Replacements in a nanobody against a Varibaculum RelE/ParE toxin

The target was a type II toxin-antitoxin system RelE/ParE family toxin from Varibaculum.

Target sequence: MGSYLIKYSDEALQDLKNIFEYIAIQLREPVIAAAQVNRIRECIRSLEQFPARNKVVAWEPWHSLEMRQIPVDNFIAFYTIDNDTSAVNVVRVFYGKRDVQSYVRQSS

Starting nanobody, numbered sequentially along the chain: QVQLVESGGGLVQAGGSLRLSCAASGRTLSEYDVGWFRQAPGKEREFVAAIDWIVDSTYYADSVKGRFTISRDNAKNTVYLQMNSLKPEDTAVYYCAASDLVGYNYDAEKYDYWGQGTQVTVSS

The predicted pose of the binder on its target:
């Protein structure tokens, strides 16, 4: 049973900070903000075990990059697996109702 | 899965200063709240200071406010505790600790990763 090291990109960490600040400051709900970030990180930590259980996304450019996704409440975390280093690289965390495919294509 | 190593402890006269370092390997400390705790012989481990990862807010025990400063250097993957105006009652083993939880800065039970500790002794 392999165990993977969870690594966050700078962008993923910034996504989490933005989620926290939106809920804590704009919605004035700092307790909810902390709970939401903690739940997202707990779910991501579960990827230490069996990270390939979630399918690679079906759309480009992330299909060719072997990007996988895991939903957490109204958010989706996107990640890749590096078996050479036994690492899970968390790339982004987006609000789940956003059209992520269109967003990624327009941003690249 | 983060490994923490403290350094910078030692013997110092009252009124003096020390800077403790908490260096991490395995993971970047930019992903973790980092706290400093201390334990004197025969006493419970107590909170000293913390810095959160989400907005870099700092937190201090009342007994050290104005004398100690916690800071983070992400380029060196290190958190520092600058201890000024040291008193004999600051004598303790100092531990750094890390947690990926937000909102529990003072609560030692919420920190999952701990260093081995570094001795600080303040002579009168």
């Amino acid at each position: 049973m392999g165990s993977y090291l969870i690594k966050y990109s700078d962008e993923a960490l910034q996504d989490l900070k933005n989620i926290f600040e939106y809920i804590a400051i704009q919605l004035r709900e700092p307790v909810i903000a902390a709970a939401q970030v903690n739940r997202i990180r707990e779910c991501i930590r579960s990827l230490e075990q069996f990270p390939a259980r979630n399918k690679v996304v079906a759309w480009e450019p992330w299909h060719s990059l072997e990007m996988r996704q895991i939903p957490v409440d109204n958010f989706i975390a996107f990640y890749t697996i590096d078996n050479d280093t036994s690492a899970v690289n968390v790339v982004r965390v987006f609000y789940g109702k956003r059209d992520v495919q269109s967003y990624v294509r327009q941003s690249s | 899965q983060v490994q923490l190593v403290e350094s910078g402890g030692g013997l110092v006269q009252a009124g003096g200063s020390l800077r403790l370092s908490c260096a991490a390997s395995g993971r970047t400390l930019s992903e973790y709240d980092v706290g400093w705790f201390r334990q004197a012989p025969g006493k419970e481990r107590e909170f000293v200071a913390a810095i959160d990862w989400i907005v870099d807010s700092t937190y201090y025990a009342d007994s050290v406010k104005g004398r100690f400063t916690i800071s983070r250097d992400n380029a060196k993957n290190t958190v520092y505790l600058q201890m000024n105006s040291l008193k004999p009652e600051d004598t303790a083993v100092y531990y750094c600790a890390a947690s990926d939880l937000v909102g529990y800065n003072y609560d030692a039970e919420k920190y999952d990763y701990w260093g081995q500790g570094t001795q600080v002794t303040v002579s009168s």

All structures and binding effects here came from computation rather than measurement.

The nanobody variant R27→L/V102→P had much lower predicted affinity than the start. In CDR1, R27 had touched target L5, hydrogen-bonded to the target's I6 backbone and formed a salt bridge with its E48. In CDR3, V102 had rested on target A34, its backbone hydrogen-bonded to target N38. No reliable pose emerged, though leucine's lack of charge and proline's lack of a backbone NH were plausible causes. The start remained the working design.

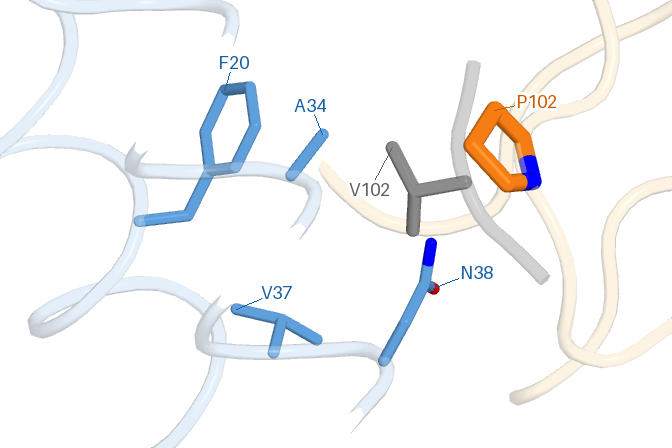
V102→P overlaid on the earlier pose, with the old side chain gray, the new one orange and target F20, A34, V37 and N38 blue. Here and below, any dashes link polar atoms that lie close in one sampled model; the text counts only contacts that most of the models share.

L29→I/Y104→L raised predicted affinity and became the working design. Position 29 in CDR1 made no lasting target contact before or after, and in CDR3 leucine gave up tyrosine's faint touch on target N38. Binder V102, however, gained contact with target F20 and V37. The benefit may have been indirect, through loop shape, and could not be assigned to either replacement.

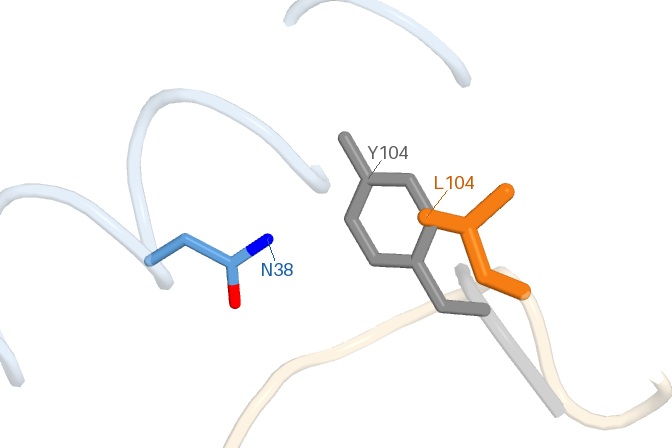
Y104→L, shown with target N38.

With D100→G/V102→L, predicted affinity fell sharply, and the pair was dropped. D100 in CDR3 had lain against target R41 and paired with target R45, while binder V102 had fitted against target F20, A34 and V37. The variant could not be placed with confidence. Glycine removed a complementary charge, and leucine may have suited the valine's site poorly.

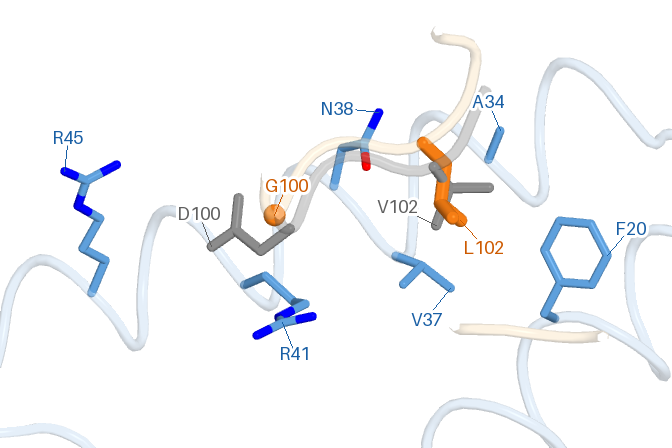
D100→G/V102→L with target F20, A34, V37, N38, R41 and R45.

Predicted affinity was higher for S30→E/V55→L, which was carried forward as the working design. In CDR2, V55 had contacted target F20, and the longer leucine also reached target E21. In CDR1, glutamate turned serine's glancing contact with target L13 into a fuller one, but brought its negative charge near target D10. The added packing may have outweighed that repulsion.

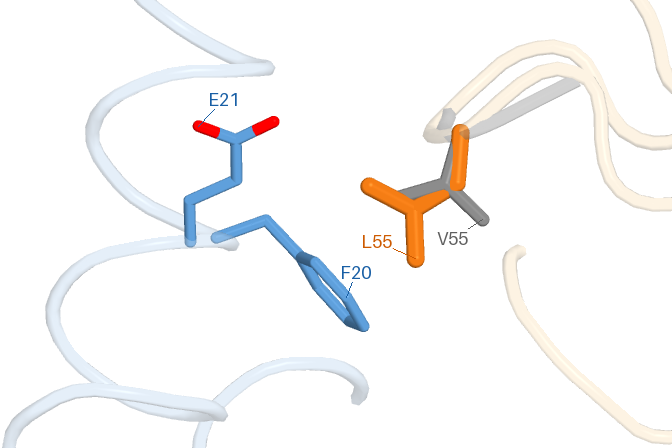
V55→L beside target F20 and E21.

W53→F/L101→N gave far lower predicted affinity and was set aside. W53 in CDR2 had spanned target L16, K17, V37 and R41, and L101 in CDR3 had leaned on target N38. With no dependable pose, the cause could only be inferred: phenylalanine offered less surface than tryptophan, and asparagine substituted a polar group for a hydrophobic one.

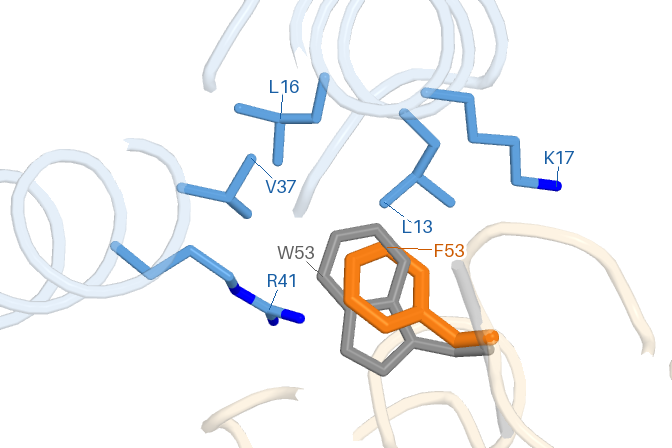
W53→F among target L13, L16, K17, V37 and R41.

For I54→V/L55→Y, predicted affinity was much lower, so the working design stood. In CDR2, I54 had contacted target K17 and F20, and L55 target F20 and E21. Both new residues kept only F20, and binder V102 lost target V37. Valine was probably too short to reach the lysine, and tyrosine's added bulk bought no new contact.

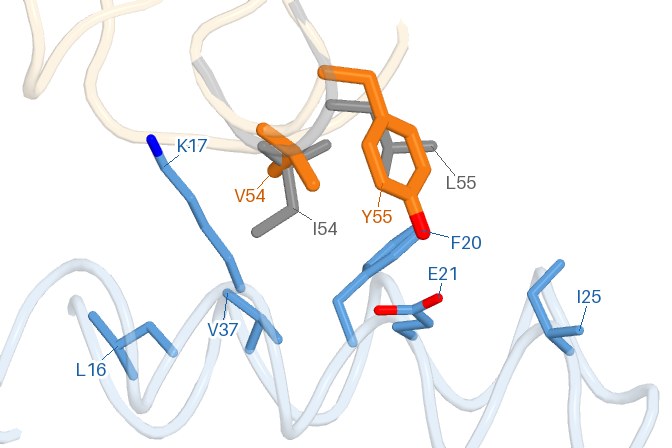
I54→V/L55→Y with target L16, K17, F20, E21, I25 and V37.

The variant W53→F/I54→K lowered predicted affinity greatly and was discarded. The original pair had together covered target L16, K17, F20, V37 and R41, and no trustworthy pose showed what remained. Besides shrinking the ring, the change put a positive charge where isoleucine had met target K17 and F20, probably a poor match for both.

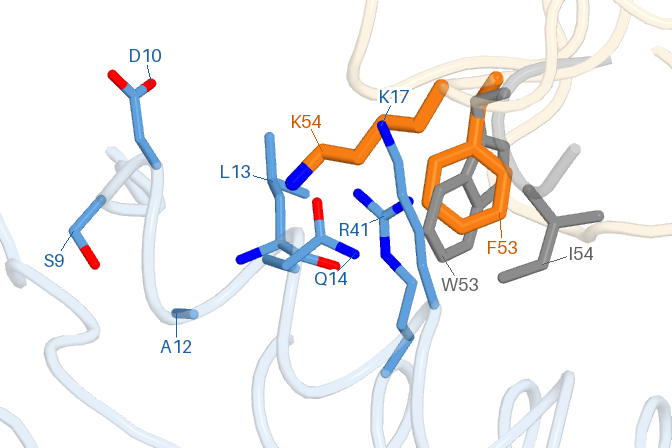
W53→F/I54→K superimposed on the earlier pose, near target D10, L13, Q14, K17 and R41.

I54→L/L101→K was also rejected, with far lower predicted affinity. Binder L54 kept target K17 and F20 and added target L16 and V37, while binder K101 still met target N38 and binder L55 gained target K17. In CDR1, R27 lost target L5, and E30 left target L13 and D10. These mixed changes did not explain so large a drop, although a lysine near the target's R41 and R45 may have been unfavorable.

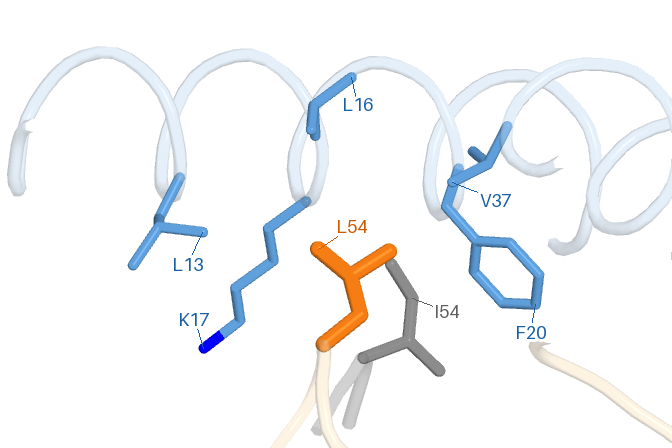
I54→L among target L13, L16, K17, F20 and V37.

Predicted affinity was about unchanged by L55→R/V102→F, and the working design was retained. Binder R55 traded leucine's packing on target F20 and E21 for a salt bridge with that glutamate. Binder F102 kept target F20, A34 and the backbone hydrogen bond to N38, but lost V37. Binder D100 gained a backbone hydrogen bond to target R41, and binder L101 reached target E42. Gains and losses appeared to cancel.

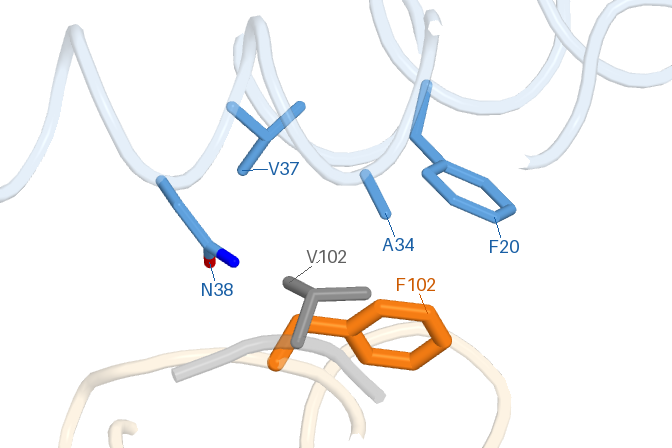
V102→F beside target F20, A34, V37 and N38.

W53→L/I54→L brought much lower predicted affinity and was not kept. The variant had no convincing placement on the target. Although both positions stayed hydrophobic, leucine probably could not match tryptophan's reach across target L16, K17, V37 and R41, and the altered branching at binder position 54 may have added to the loss.

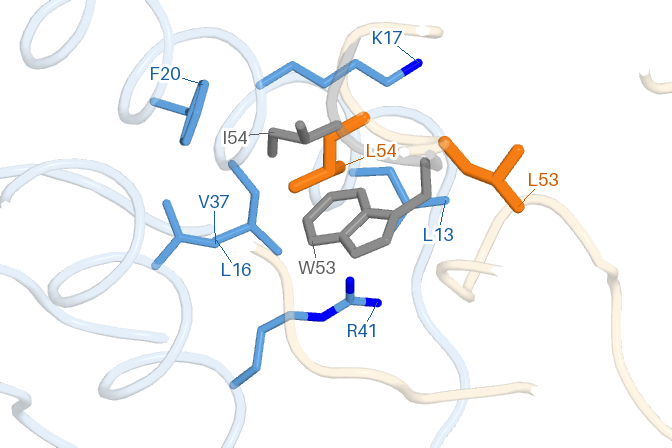
W53→L/I54→L with target L13, L16, K17, F20, V37 and R41.

With G26→D/W53→F, predicted affinity was lower, and the working design stayed. G26 in CDR1 had grazed target L5, whereas aspartate made no persistent contact. Binder F53 kept target R41 and picked up L13, but lost L16, K17 and V37, consistent with a ring too small for the site. Binder R27 lost its salt bridge to target E48, and binder E31 lost target L13. A new salt bridge from binder E30 to target K17 may have softened the drop.

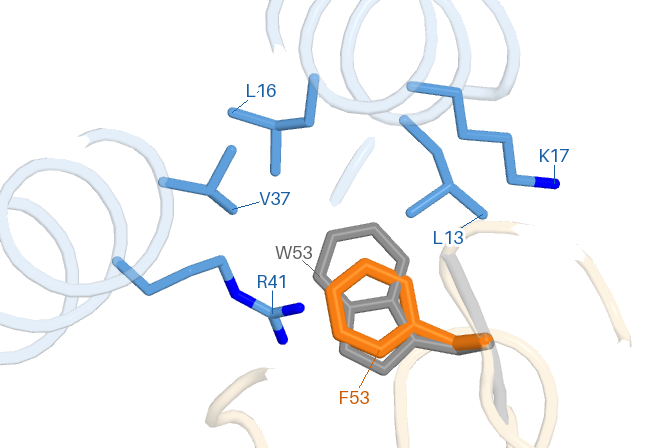
W53→F shown with target L13, L16, K17, V37 and R41.

G26→I/I54→R sent predicted affinity steeply lower and was set aside. Binder G26 had only brushed target L5, while binder I54 had sat against target K17 and F20. The new pose was too uncertain to read. Arginine may have been repelled by the target lysine, though losing glycine's flexibility could also have strained CDR1.

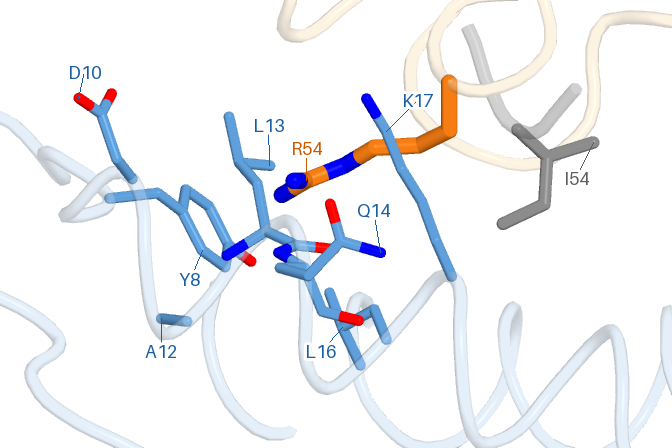
I54→R placed on the earlier pose, near target D10, L13, Q14, L16 and K17.

D100→N/L101→I had far lower predicted affinity and was dropped. In the working design, D100 formed salt bridges with target R41 and R45, but neutral asparagine only skimmed these and target N38. Isoleucine also made weaker contact with N38 than leucine had. Binder W53 and V102 both lost target V37. A new salt bridge from binder E31 to target R41 apparently could not make up for the missing charge and looser packing.

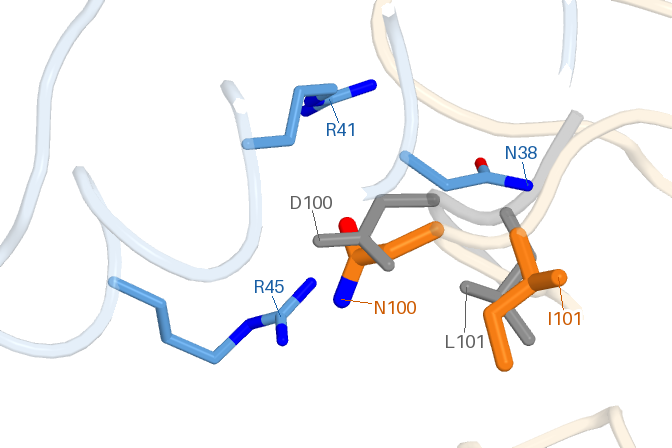
D100→N/L101→I beside target N38, R41 and R45.

After W53→Q/I54→Q, predicted affinity was much lower, and neither replacement was kept. The two hydrophobic CDR2 residues had lain across target L16, K17, F20, V37 and R41. No clear binding arrangement was found for the glutamines, whose flexible, polar side chains were probably poor partners for the nonpolar parts of that surface.

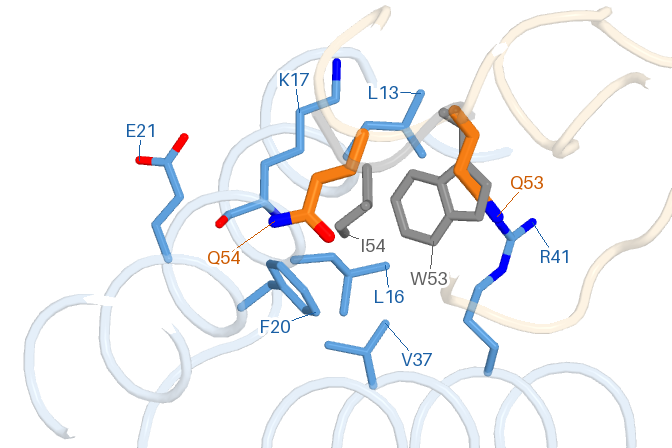
W53→Q/I54→Q overlaid on the earlier pose, with target L13, L16, K17, F20, E21, V37 and R41.

R27→W/D100→N likewise left predicted affinity much lower and was not adopted. Binder R27 had contacted target L5 and paired with target E48, whereas tryptophan found no stable partner. Binder N100 made a backbone hydrogen bond to target R41 in place of aspartate's salt bridges. Lost charge pairing was the likely cause, though each position's share was unknown.

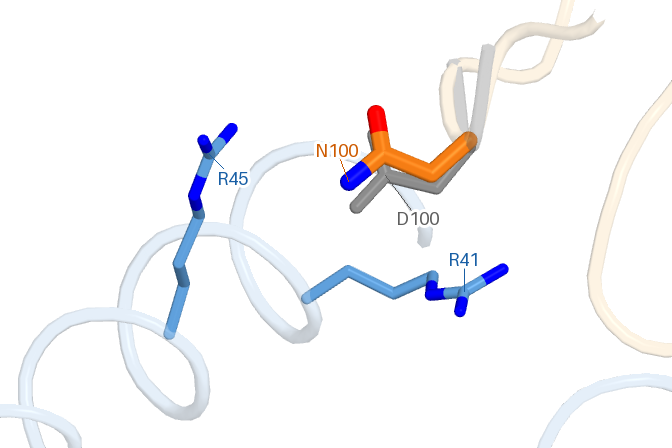
D100→N beside target R41 and R45.

For E31→R/W53→K, predicted affinity fell far below that of the working design, which stayed in place. E31 in CDR1 had rested on target Y8 and L13 and made a backbone hydrogen bond to target R41, which binder W53 also contacted. The variant's pose was unresolved. Two new positive charges near that arginine, along with the loss of tryptophan's broad ring, may have been responsible.

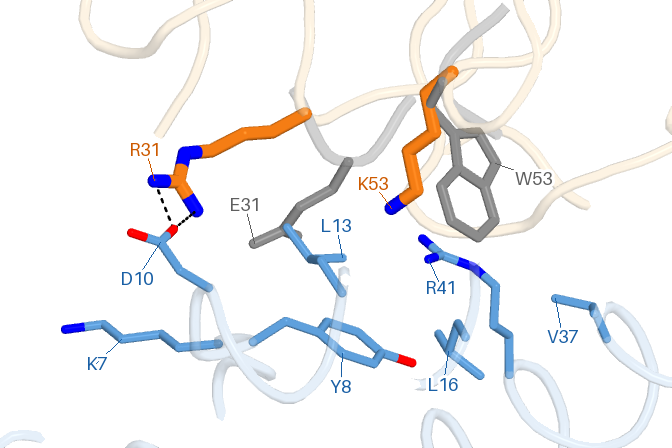
E31→R/W53→K with target K7, Y8, D10, L13, L16, V37 and R41.

L104→F/N105→Y gave higher predicted affinity and became the working design. Neither CDR3 position had held a lasting target contact. Afterward, phenylalanine just grazed target N38, and tyrosine still had no regular partner. Binder R27 regained its hydrogen bond to the target's I6 backbone, while binder E30 lost target L13. These small shifts did not clearly explain the gain.

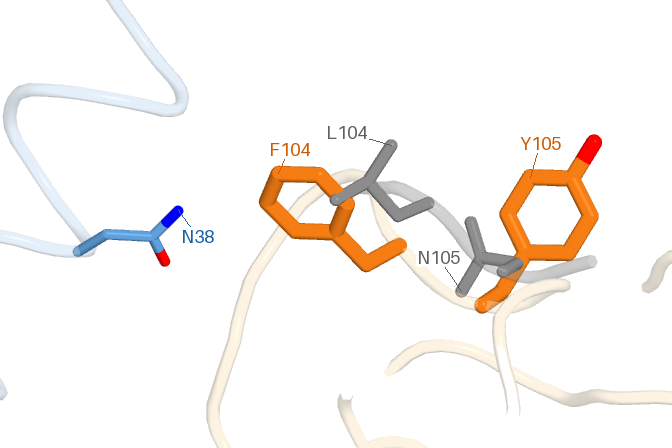
L104→F/N105→Y, shown with target N38.

That variant was the best overall, differing from the start by L29→I/S30→E/V55→L/Y104→F/N105→Y. Its predicted affinity was far higher than the starting nanobody's, and its interface was modelled with moderate confidence.

Final nanobody: QVQLVESGGGLVQAGGSLRLSCAASGRTIEEYDVGWFRQAPGKEREFVAAIDWILDSTYYADSVKGRFTISRDNAKNTVYLQMNSLKPEDTAVYYCAASDLVGFYYDAEKYDYWGQGTQVTVSS

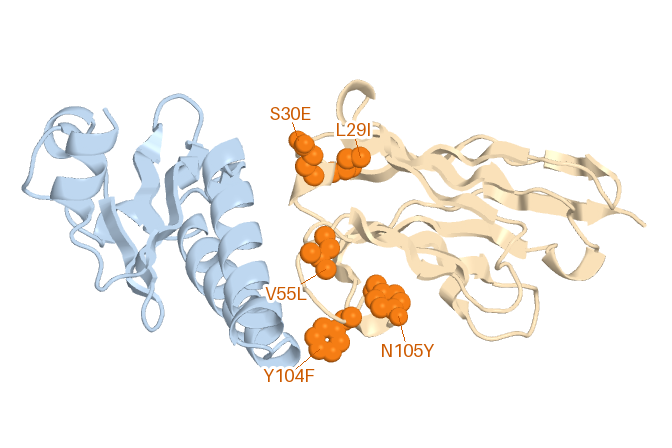
The final complex, with the target pale blue, the binder pale orange and the side chains that differ from the start as orange spheres.

Overall, the predictions favored a hydrophobic center flanked by complementary charges, although replacements always came in pairs, so each position's role was an inference. At the center, they preferred a large aromatic, binder W53, across target L16, K17, V37 and R41, with binder I54 against target K17 and F20. In CDR3 they favored L101 on target N38 and a nonpolar residue at 102 on target F20 and A34, its backbone free to hydrogen-bond to N38. On the flanks, they favored acidic binder D100 facing target R41 and R45, binder E31 on target Y8 and L13, and binder R27 beside target L5 and I6.

The changes to avoid, by these predictions, were shrinking binder W53, swapping out I54 or L101 even for close relatives, removing the charge at 27 or 100, adding positive charge at 31, 53 or 54, and putting proline at 102. Higher predicted affinity came from leaving those positions intact and adjusting their neighbors, with leucine at binder 55 alongside glutamate at 30, isoleucine at 29, and aromatic side chains at 104 and 105.